Fitting a two-helix minibinder to a metallophosphoesterase

A tryptophan sits beside a cluster of histidines on this target, a metallophosphoesterase from Acidobacteriota, offering a broad aromatic face next to polar partners. Nearby lie a valine-rich loop and a hydrophobic patch edged with arginines.

The target sequence: MKQNVLTRLRNRRTHRPLLRQQLRALVTTAAIEAHHFEVTRFPIRLSKLPRAFDGLKLAQLSDIHHSPFLSEAEILQAVHYTNALQPDLIALTGDYISHSPEYIPGVTRALGELRAPLGVFAILGNHDHWTDGERMAAALRDAGITVLINEHVTVHHQDAHIKLLGIDDMVVKRDDLAAALVGTTEDETRILLSHNPAIIREAARAKIDLVLSGHTHGGQINWRLLTGRPERRRWLQRRSRRLLRGYAAVDDTQIYVNRGLGTVVVPLRYGCSPEITLMELQAT

The starting binder, 63 residues long: MDFDDDDDDDEEELEEEFKRDKLKFKFEKLMEKLYKEWKKNNGNPESLIELLELMLLFQYENF

The predicted pose of the binder on its target:
């Protein structure tokens, strides 16, 4: 059975110069892909959506990870592309920084240029909390962004409304969906921002209509595409029943898991381009 | 699928997943530091490629 290039390089005795050339080409391709974002556009049908919201454009950015791996200038470019899509509403789903609060000013300067008539709304991710969650939230608010922490807001449009909920991060055990739900009803359209997609079962039990999440970076490296074999992450998050990226539904609850803009561990992406998402909400 | 869910087993797996996220965070900090050292030392493109090769191979074996 033939071994892939990564396995052969681990076993360095056999084909070093040729395999090294193949690895270099792979790394170069993945380094380029990590900085070439994709705009993903699709409709989302919501059965309770008021007709006034039919055709409403909801943009999502996630997992920016301002760091040595993704500059303020690159983030600003993504912001300008997002504004050019003319979204009505923008959701920011956490992990704006990676490991240092020194990156908070740069990411908030860039994000402060986002424009949407119905508002820009943010939740925090686990990296924000592990770094400095209070400072991250304060900086987002100072930039004119509404930060949701286990609460909701009512988004009004043309004598109708939807509920936009935001919970705090599950990894750091600060989430409280029950608190966010207080003052909402199942008859309303309820959209939940959750950094971690693991909320999906609880959200489905609560009959949330749409969950927007990030956290996974879409896996960053598509190991099946790269190696022809499934991922080998025994001690890391790896679940066949977990959505790594894209769209799914549990009962009547829909979820989208954004691939993110930035990278962690290694500044490489392969078969998993960074993503700006534009969803068109549709009444039925 | 939600049909095979034992809530206790799912909660234990989720907890282990969160612990691994925190361990991964420590690894990420180390990798970022190595990348910053590369940049500080005149950013030779050949040494960047070698660094990224090692990081990718490590991620393949462990993540």

The binder's first helix passes that tryptophan, Trp130, and the target's His99, His127 and His215, while its second lies against the target's Val27, Trp223 and Leu268. Each step mutates the parent sequence, meaning the best design so far, and is compared with it. Every structure and outcome here is a computer prediction, and none is measured.

Step 1 combines E13S, F25S, N62Q and F63Y, for a large predicted loss. The binder's Phe25 lies against the target's His99, His127 and Trp130, whereas serine only grazes His99. Binder positions 13 and 62 contribute little, and the new Tyr63 reaches the target's Trp223. Losing the ring at 25 is the likeliest cause, though it is not tested alone.

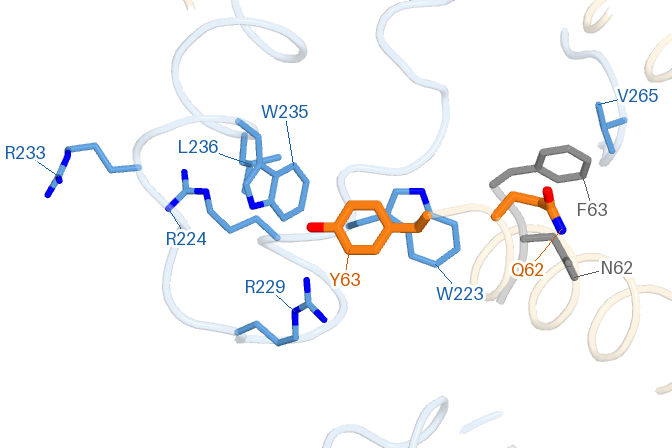
F63Y and N62Q near the target's Trp223, Trp235 and Val265, with old side chains gray, new ones orange and target residues blue. In every panel, a dashed line is a polar contact in that particular model; a bond that most other predictions lack is treated as absent in the text.

Step 2, E32K, is a predicted loss. In the first helix, lysine touches more of the target's loops than glutamate does, adding Ser67, Phe69 and Ser98. But the hydrogen bond to the target's His99 goes, as does one from the binder's Glu28 to His127. The new contacts apparently cannot replace that polar network.

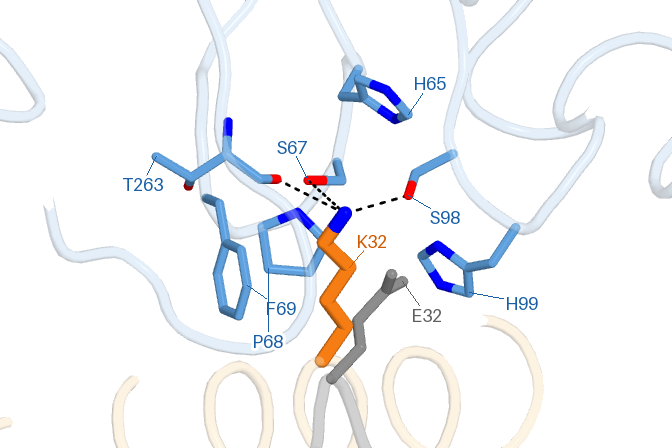
E32K among the target's Pro68, Phe69, Ser98 and His99.

Step 3 tries R20I, K22W, F25T and E28F, and the predicted loss is large. The model cannot place this binder reliably, so there are no new contacts to read. The replaced residues all face the target: Arg20 meets its Trp235, Lys22 its Trp130, and Phe25 and Glu28 its histidines. Blame cannot be divided among them.

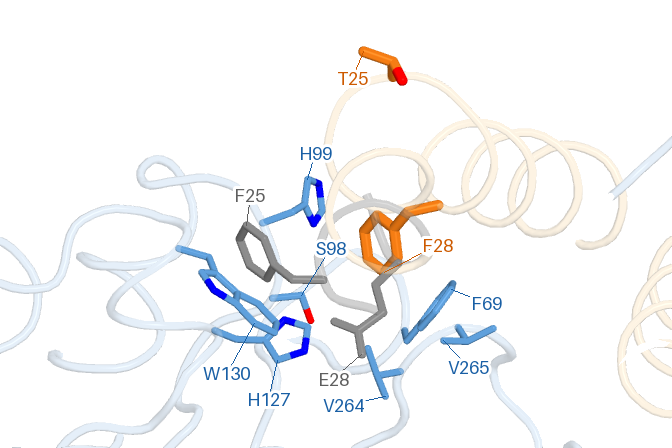
E28F and F25T with the target's His99, His127 and Trp130.

Step 4 makes M31N and brings a predicted gain. Methionine, in the first helix, simply rests against the target's Val265; asparagine hydrogen-bonds to that residue's backbone, and the binder's Glu28 now does too. A hydrophobic loop still has polar main-chain atoms, and satisfying them probably explains the improvement. Asn31 joins the parent sequence.

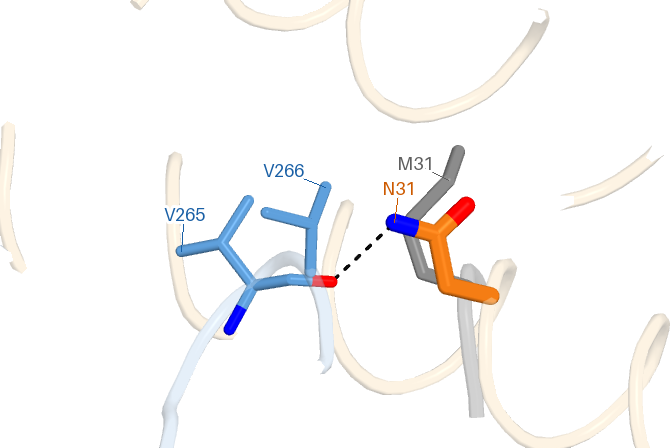
M31N beside the target's Val265 and Val266.

With D21H, step 5 gives a large predicted loss. The binder's Asp21 hydrogen-bonds to the target's His215, while histidine leans on Trp130 instead. The binder shifts, its Glu17 takes up His215, and its Phe18 and Lys22 lose packing contacts. A small carboxylate seems to hold this helix in register in a way the bulkier ring cannot.

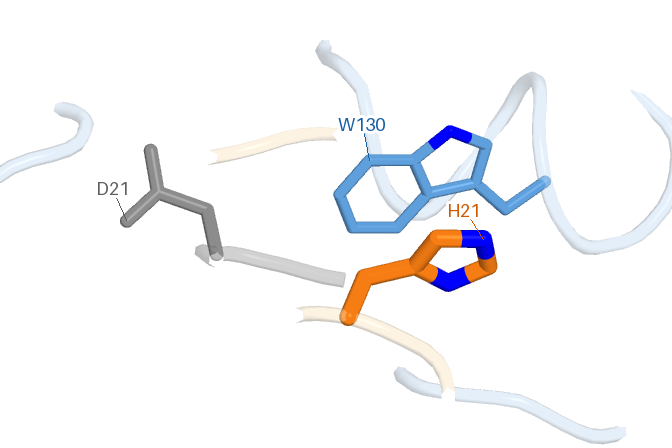
D21H near the target's Trp130, with the old binder laid onto the new pose.

Step 6 groups E32D, E46N and E50W, a predicted loss. The shorter Asp32 keeps its bond to the target's His99 and adds Tyr103, but sits near the like charge of Glu102. On the second helix, Asn46 reduces a salt bridge with the target's Arg24 to a hydrogen bond, and Trp50 finds no lasting partner. Either electrostatic change could be costly.

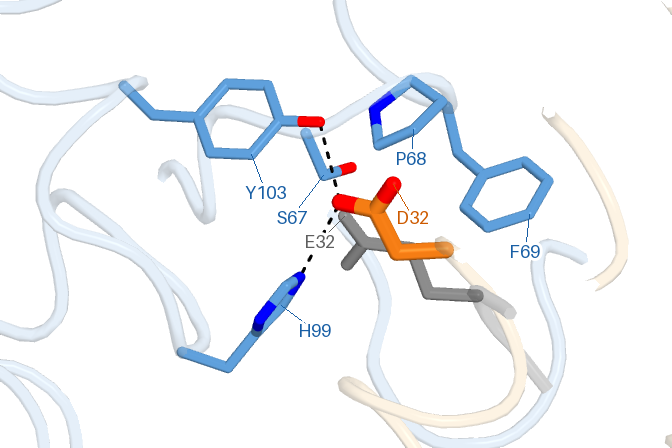
E32D with the target's Pro68, His99 and Tyr103.

Step 7 introduces F3Y, D5R, F25Y and E28T, and the result is a predicted gain. Binder positions 3 and 5 stay clear of the target. Tyr25 keeps the aromatic packing on the target's His99, His127 and Trp130, while the compact Thr28 gives up His127 but retains the bond to Val265's backbone. The binder shifts, settling its Asp21 against the target's Val171 and His215. The changes at 25 and 28 are the plausible contributors, and all four are carried forward.

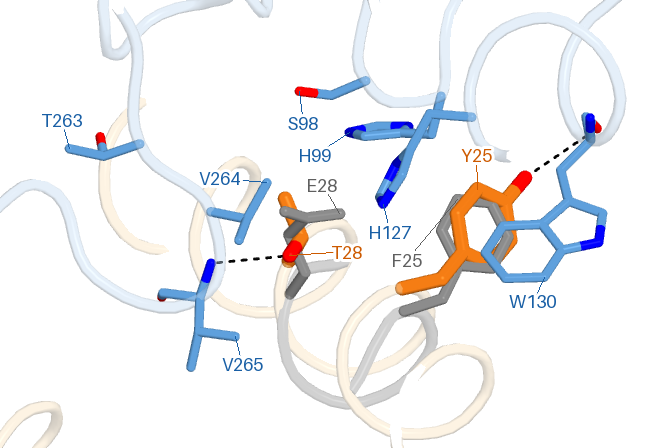
E28T and F25Y with the target's His99, His127, Trp130 and Val265.

Step 8, Y60L, leaves the prediction about level. Near the end of the second helix, tyrosine touches the target's Trp223, Thr227 and Arg232, and leucine keeps only Trp223. The ring's extra reach appears dispensable, and the parent sequence stands.

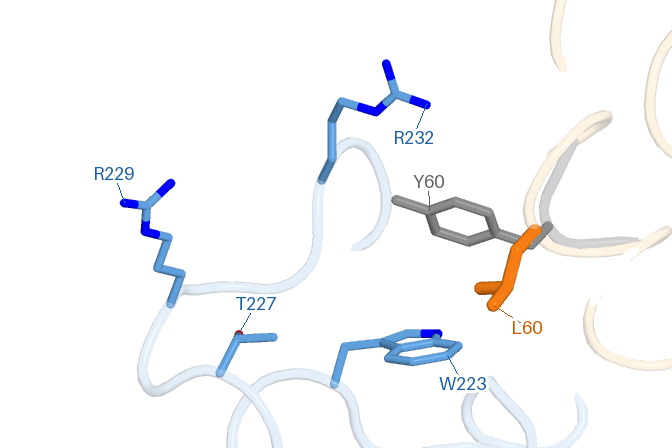
Y60L near the target's Trp223, Thr227 and Arg232.

For step 9, E17T, K22E and E53Q together make little predicted difference. Binder position 17 has almost no contact to lose, and Gln53 adds the target's Val27 to its packing on Leu23. Position 22 still lies on the target's Trp130 despite the charge reversal, suggesting that its carbon chain matters more than its tip. None is kept.

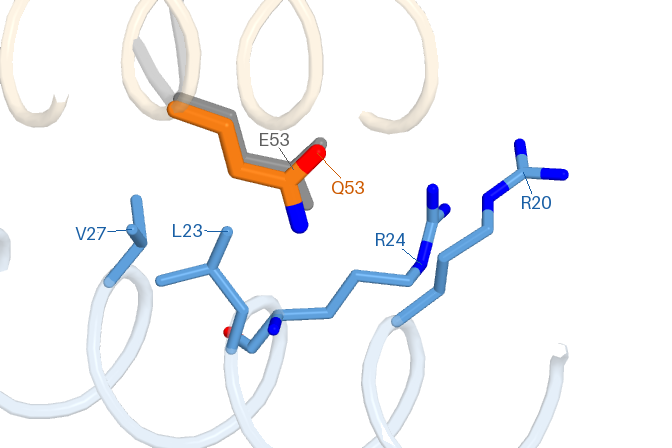
E53Q beside the target's Leu23 and Val27.

A predicted loss follows E13K, L14Y and Y60H in step 10. The binder's Lys13 only brushes the target's Arg238, and Tyr14 keeps leucine's contact with Ala198 while adding a backbone hydrogen bond. His60 retains just the target's Trp223, as leucine did without penalty. These contacts do not explain the decline.

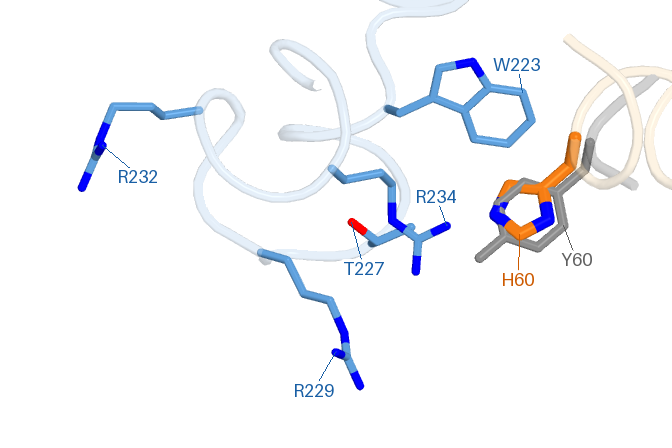
Y60H near the target's Trp223, Thr227 and Arg232.

Step 11 combines E17F, Y25F, F27K and L56M, at a large predicted loss. The binder's Phe17 gains packing on the target's Trp235 and Leu236, and Lys27 on Val265. Phe25 keeps tyrosine's packing partners, and Met56 keeps leucine's, the target's Ile221, Trp223 and Leu268. The missing hydroxyl or methionine's flexibility may matter, but the contacts show no clear cause.

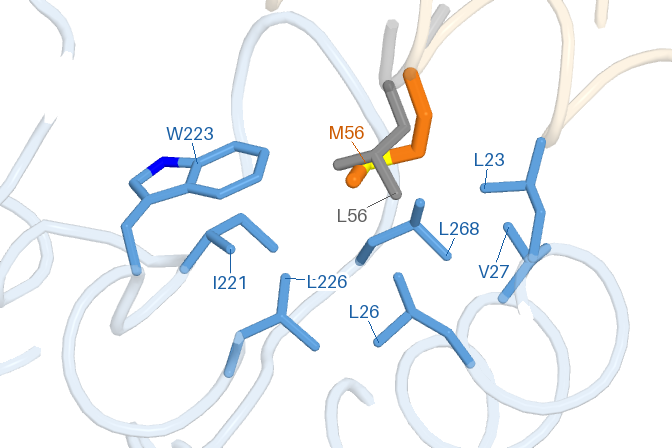
L56M among the target's Ile221, Trp223 and Leu268.

Step 12 makes Y35R, I49T and Y60T, a large predicted loss, with no dependable model of the complex. In the parent sequence, Tyr35 covers the target's Pro68 and Phe69, and Ile49 lies along its Arg24. Since position 60 can shed some contacts harmlessly, making those other two residues charged or polar is the stronger suspect.

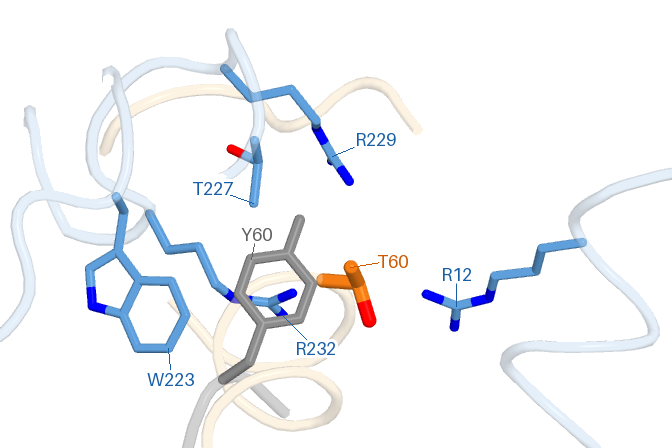
Y60T near the target's Trp223, Thr227 and Arg232, with the variant laid onto the earlier design's pose.

In step 13, K36E, E53I, M55L and L57F produce a predicted loss. Binder positions 36 and 53 still touch the target's Pro68 and Leu23, respectively. However, Leu55 nearly loses methionine's contact with the target's Val266, and Phe57 leaves Leu9 and only skims Trp223. The binder shifts, so the second helix may simply fit less snugly.

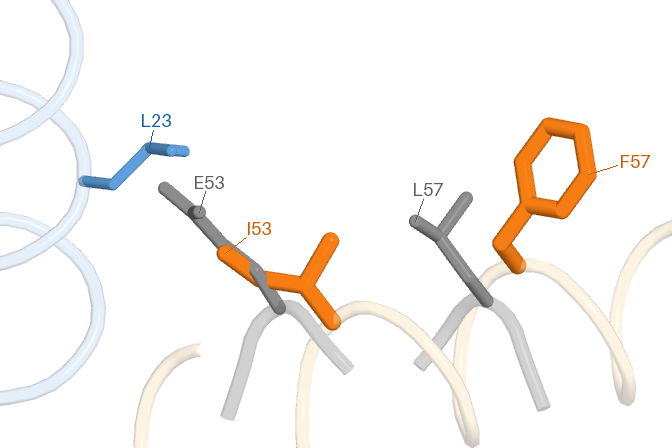
E53I and L57F with the target's Leu23, the old binder laid onto the new pose.

Step 14 brings K33D, L52F and Q59Y, for a predicted gain. Binder position 33 stays out of contact. Phe52 keeps leucine's hold on the target's Val27, Pro267 and Leu268 and extends to Ala31 and Phe69. Tyr59 adds the target's Ile221 and Val266 to glutamine's Trp223 and Val265. The two rings probably fill this hydrophobic surface better, though their shares cannot be separated. All three enter the parent sequence.

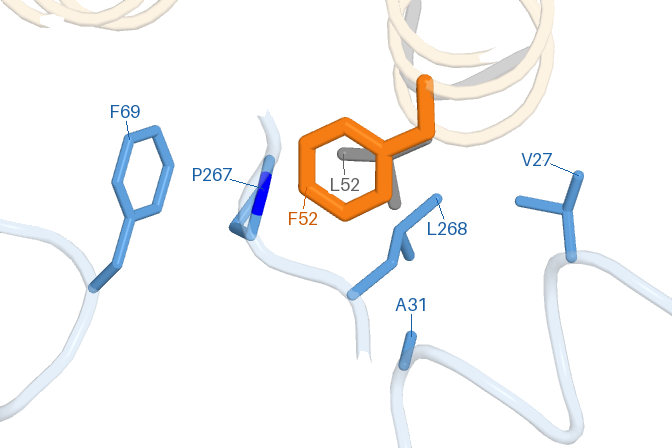
L52F among the target's Val27, Ala31, Phe69, Pro267 and Leu268.

Step 15 tries E13M, E46H, L56I and Y60A, and the prediction hardly moves. The binder's Met13 trades the target's Gln237 for Trp235, and His46 forfeits the salt bridge to Arg24. Ile56 stays on the target's Ile221 and Leu268, while both it and Ala60 leave Trp223. Those lost contacts look expendable, unless the changes offset one another. The parent sequence stays.

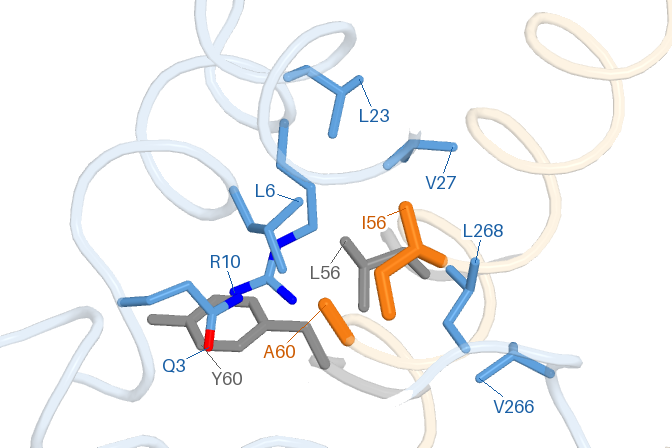
L56I and Y60A with the target's Leu6, Val27 and Leu268.

Step 16, with D4K, K36D, F52W and Y60W, is roughly neutral in the model. The binder's Lys4 touches nothing, and Asp36 drops a salt bridge to the target's Glu102. Trp52 reaches the target's Val266 but leaves Ala31 and Leu268, and Trp60 keeps Trp223 and Arg232. The binder's Asn31 also loses its backbone bond, as new packing appears elsewhere. Larger rings seem only to redistribute contacts, and nothing is kept.

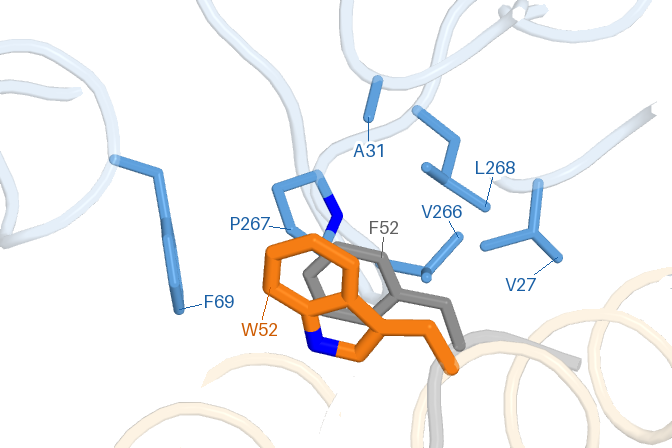
F52W among the target's Val27, Phe69, Val266 and Pro267.

Step 17 applies Y60L to the current parent sequence, with no appreciable predicted change. Leucine keeps the target's Trp223 and swaps Leu6 and Arg232 for Leu226. The binder's Tyr59 leaves Trp223 but bonds to the backbone of the target's Gly219. This end of the helix appears able to settle in several comparable ways, and Tyr60 remains.

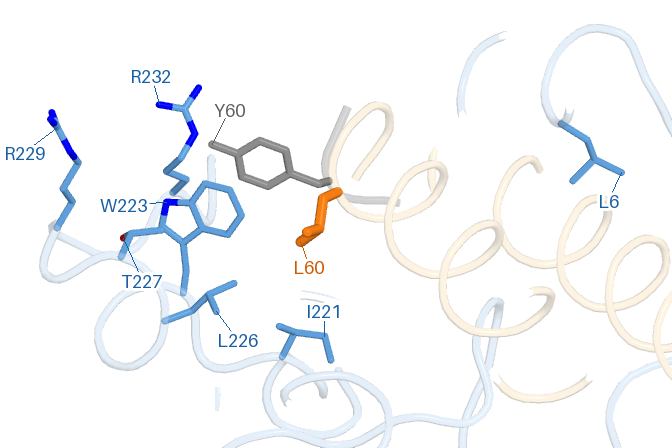
Y60L near the target's Leu6, Trp223, Leu226 and Arg232.

The best design overall comes from step 14. It carries F3Y, D5R, F25Y, E28T, M31N, K33D, L52F and Q59Y, and shows a large predicted gain over the start, with a confidently modelled interface.

Its sequence: MDYDRDDDDDEEELEEEFKRDKLKYKFTKLNEDLYKEWKKNNGNPESLIELFELMLLFYYENF

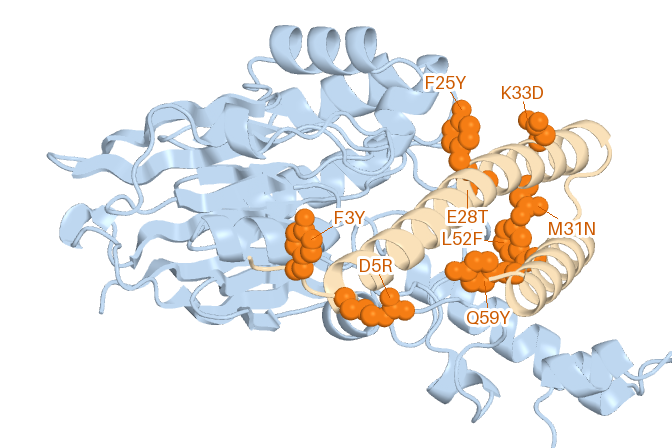
The final complex, with the target pale blue, the binder pale orange and side chains that differ from the start as orange spheres.

On the binder's first helix, the predictions favor aspartate at 21 for the target's His215, and an aromatic ring at 25 against His99, His127 and Trp130. In the final model, Tyr25 also hydrogen-bonds to Trp130's backbone. Compact polar residues at 28 and 31 suit the backbone of the target's Val265, with Asn31 the only improvement shown in isolation. Glutamate at 32 pairs with the target's His99, and tyrosine at 35 covers Pro68 and Phe69.

On the second helix, the models favor rings at 52 and 59, with hydrophobic support at 49, 55 and 56, facing the target's Val27, Ile221, Trp223 and the loop from Val265 to Leu268. Position 60 is comparatively forgiving. The clearest things to avoid are histidine at 21 and lysine at 32. Small polar residues at 25, and arginine at 35 with threonine at 49, also accompany large predicted losses, though only in combination with other mutations.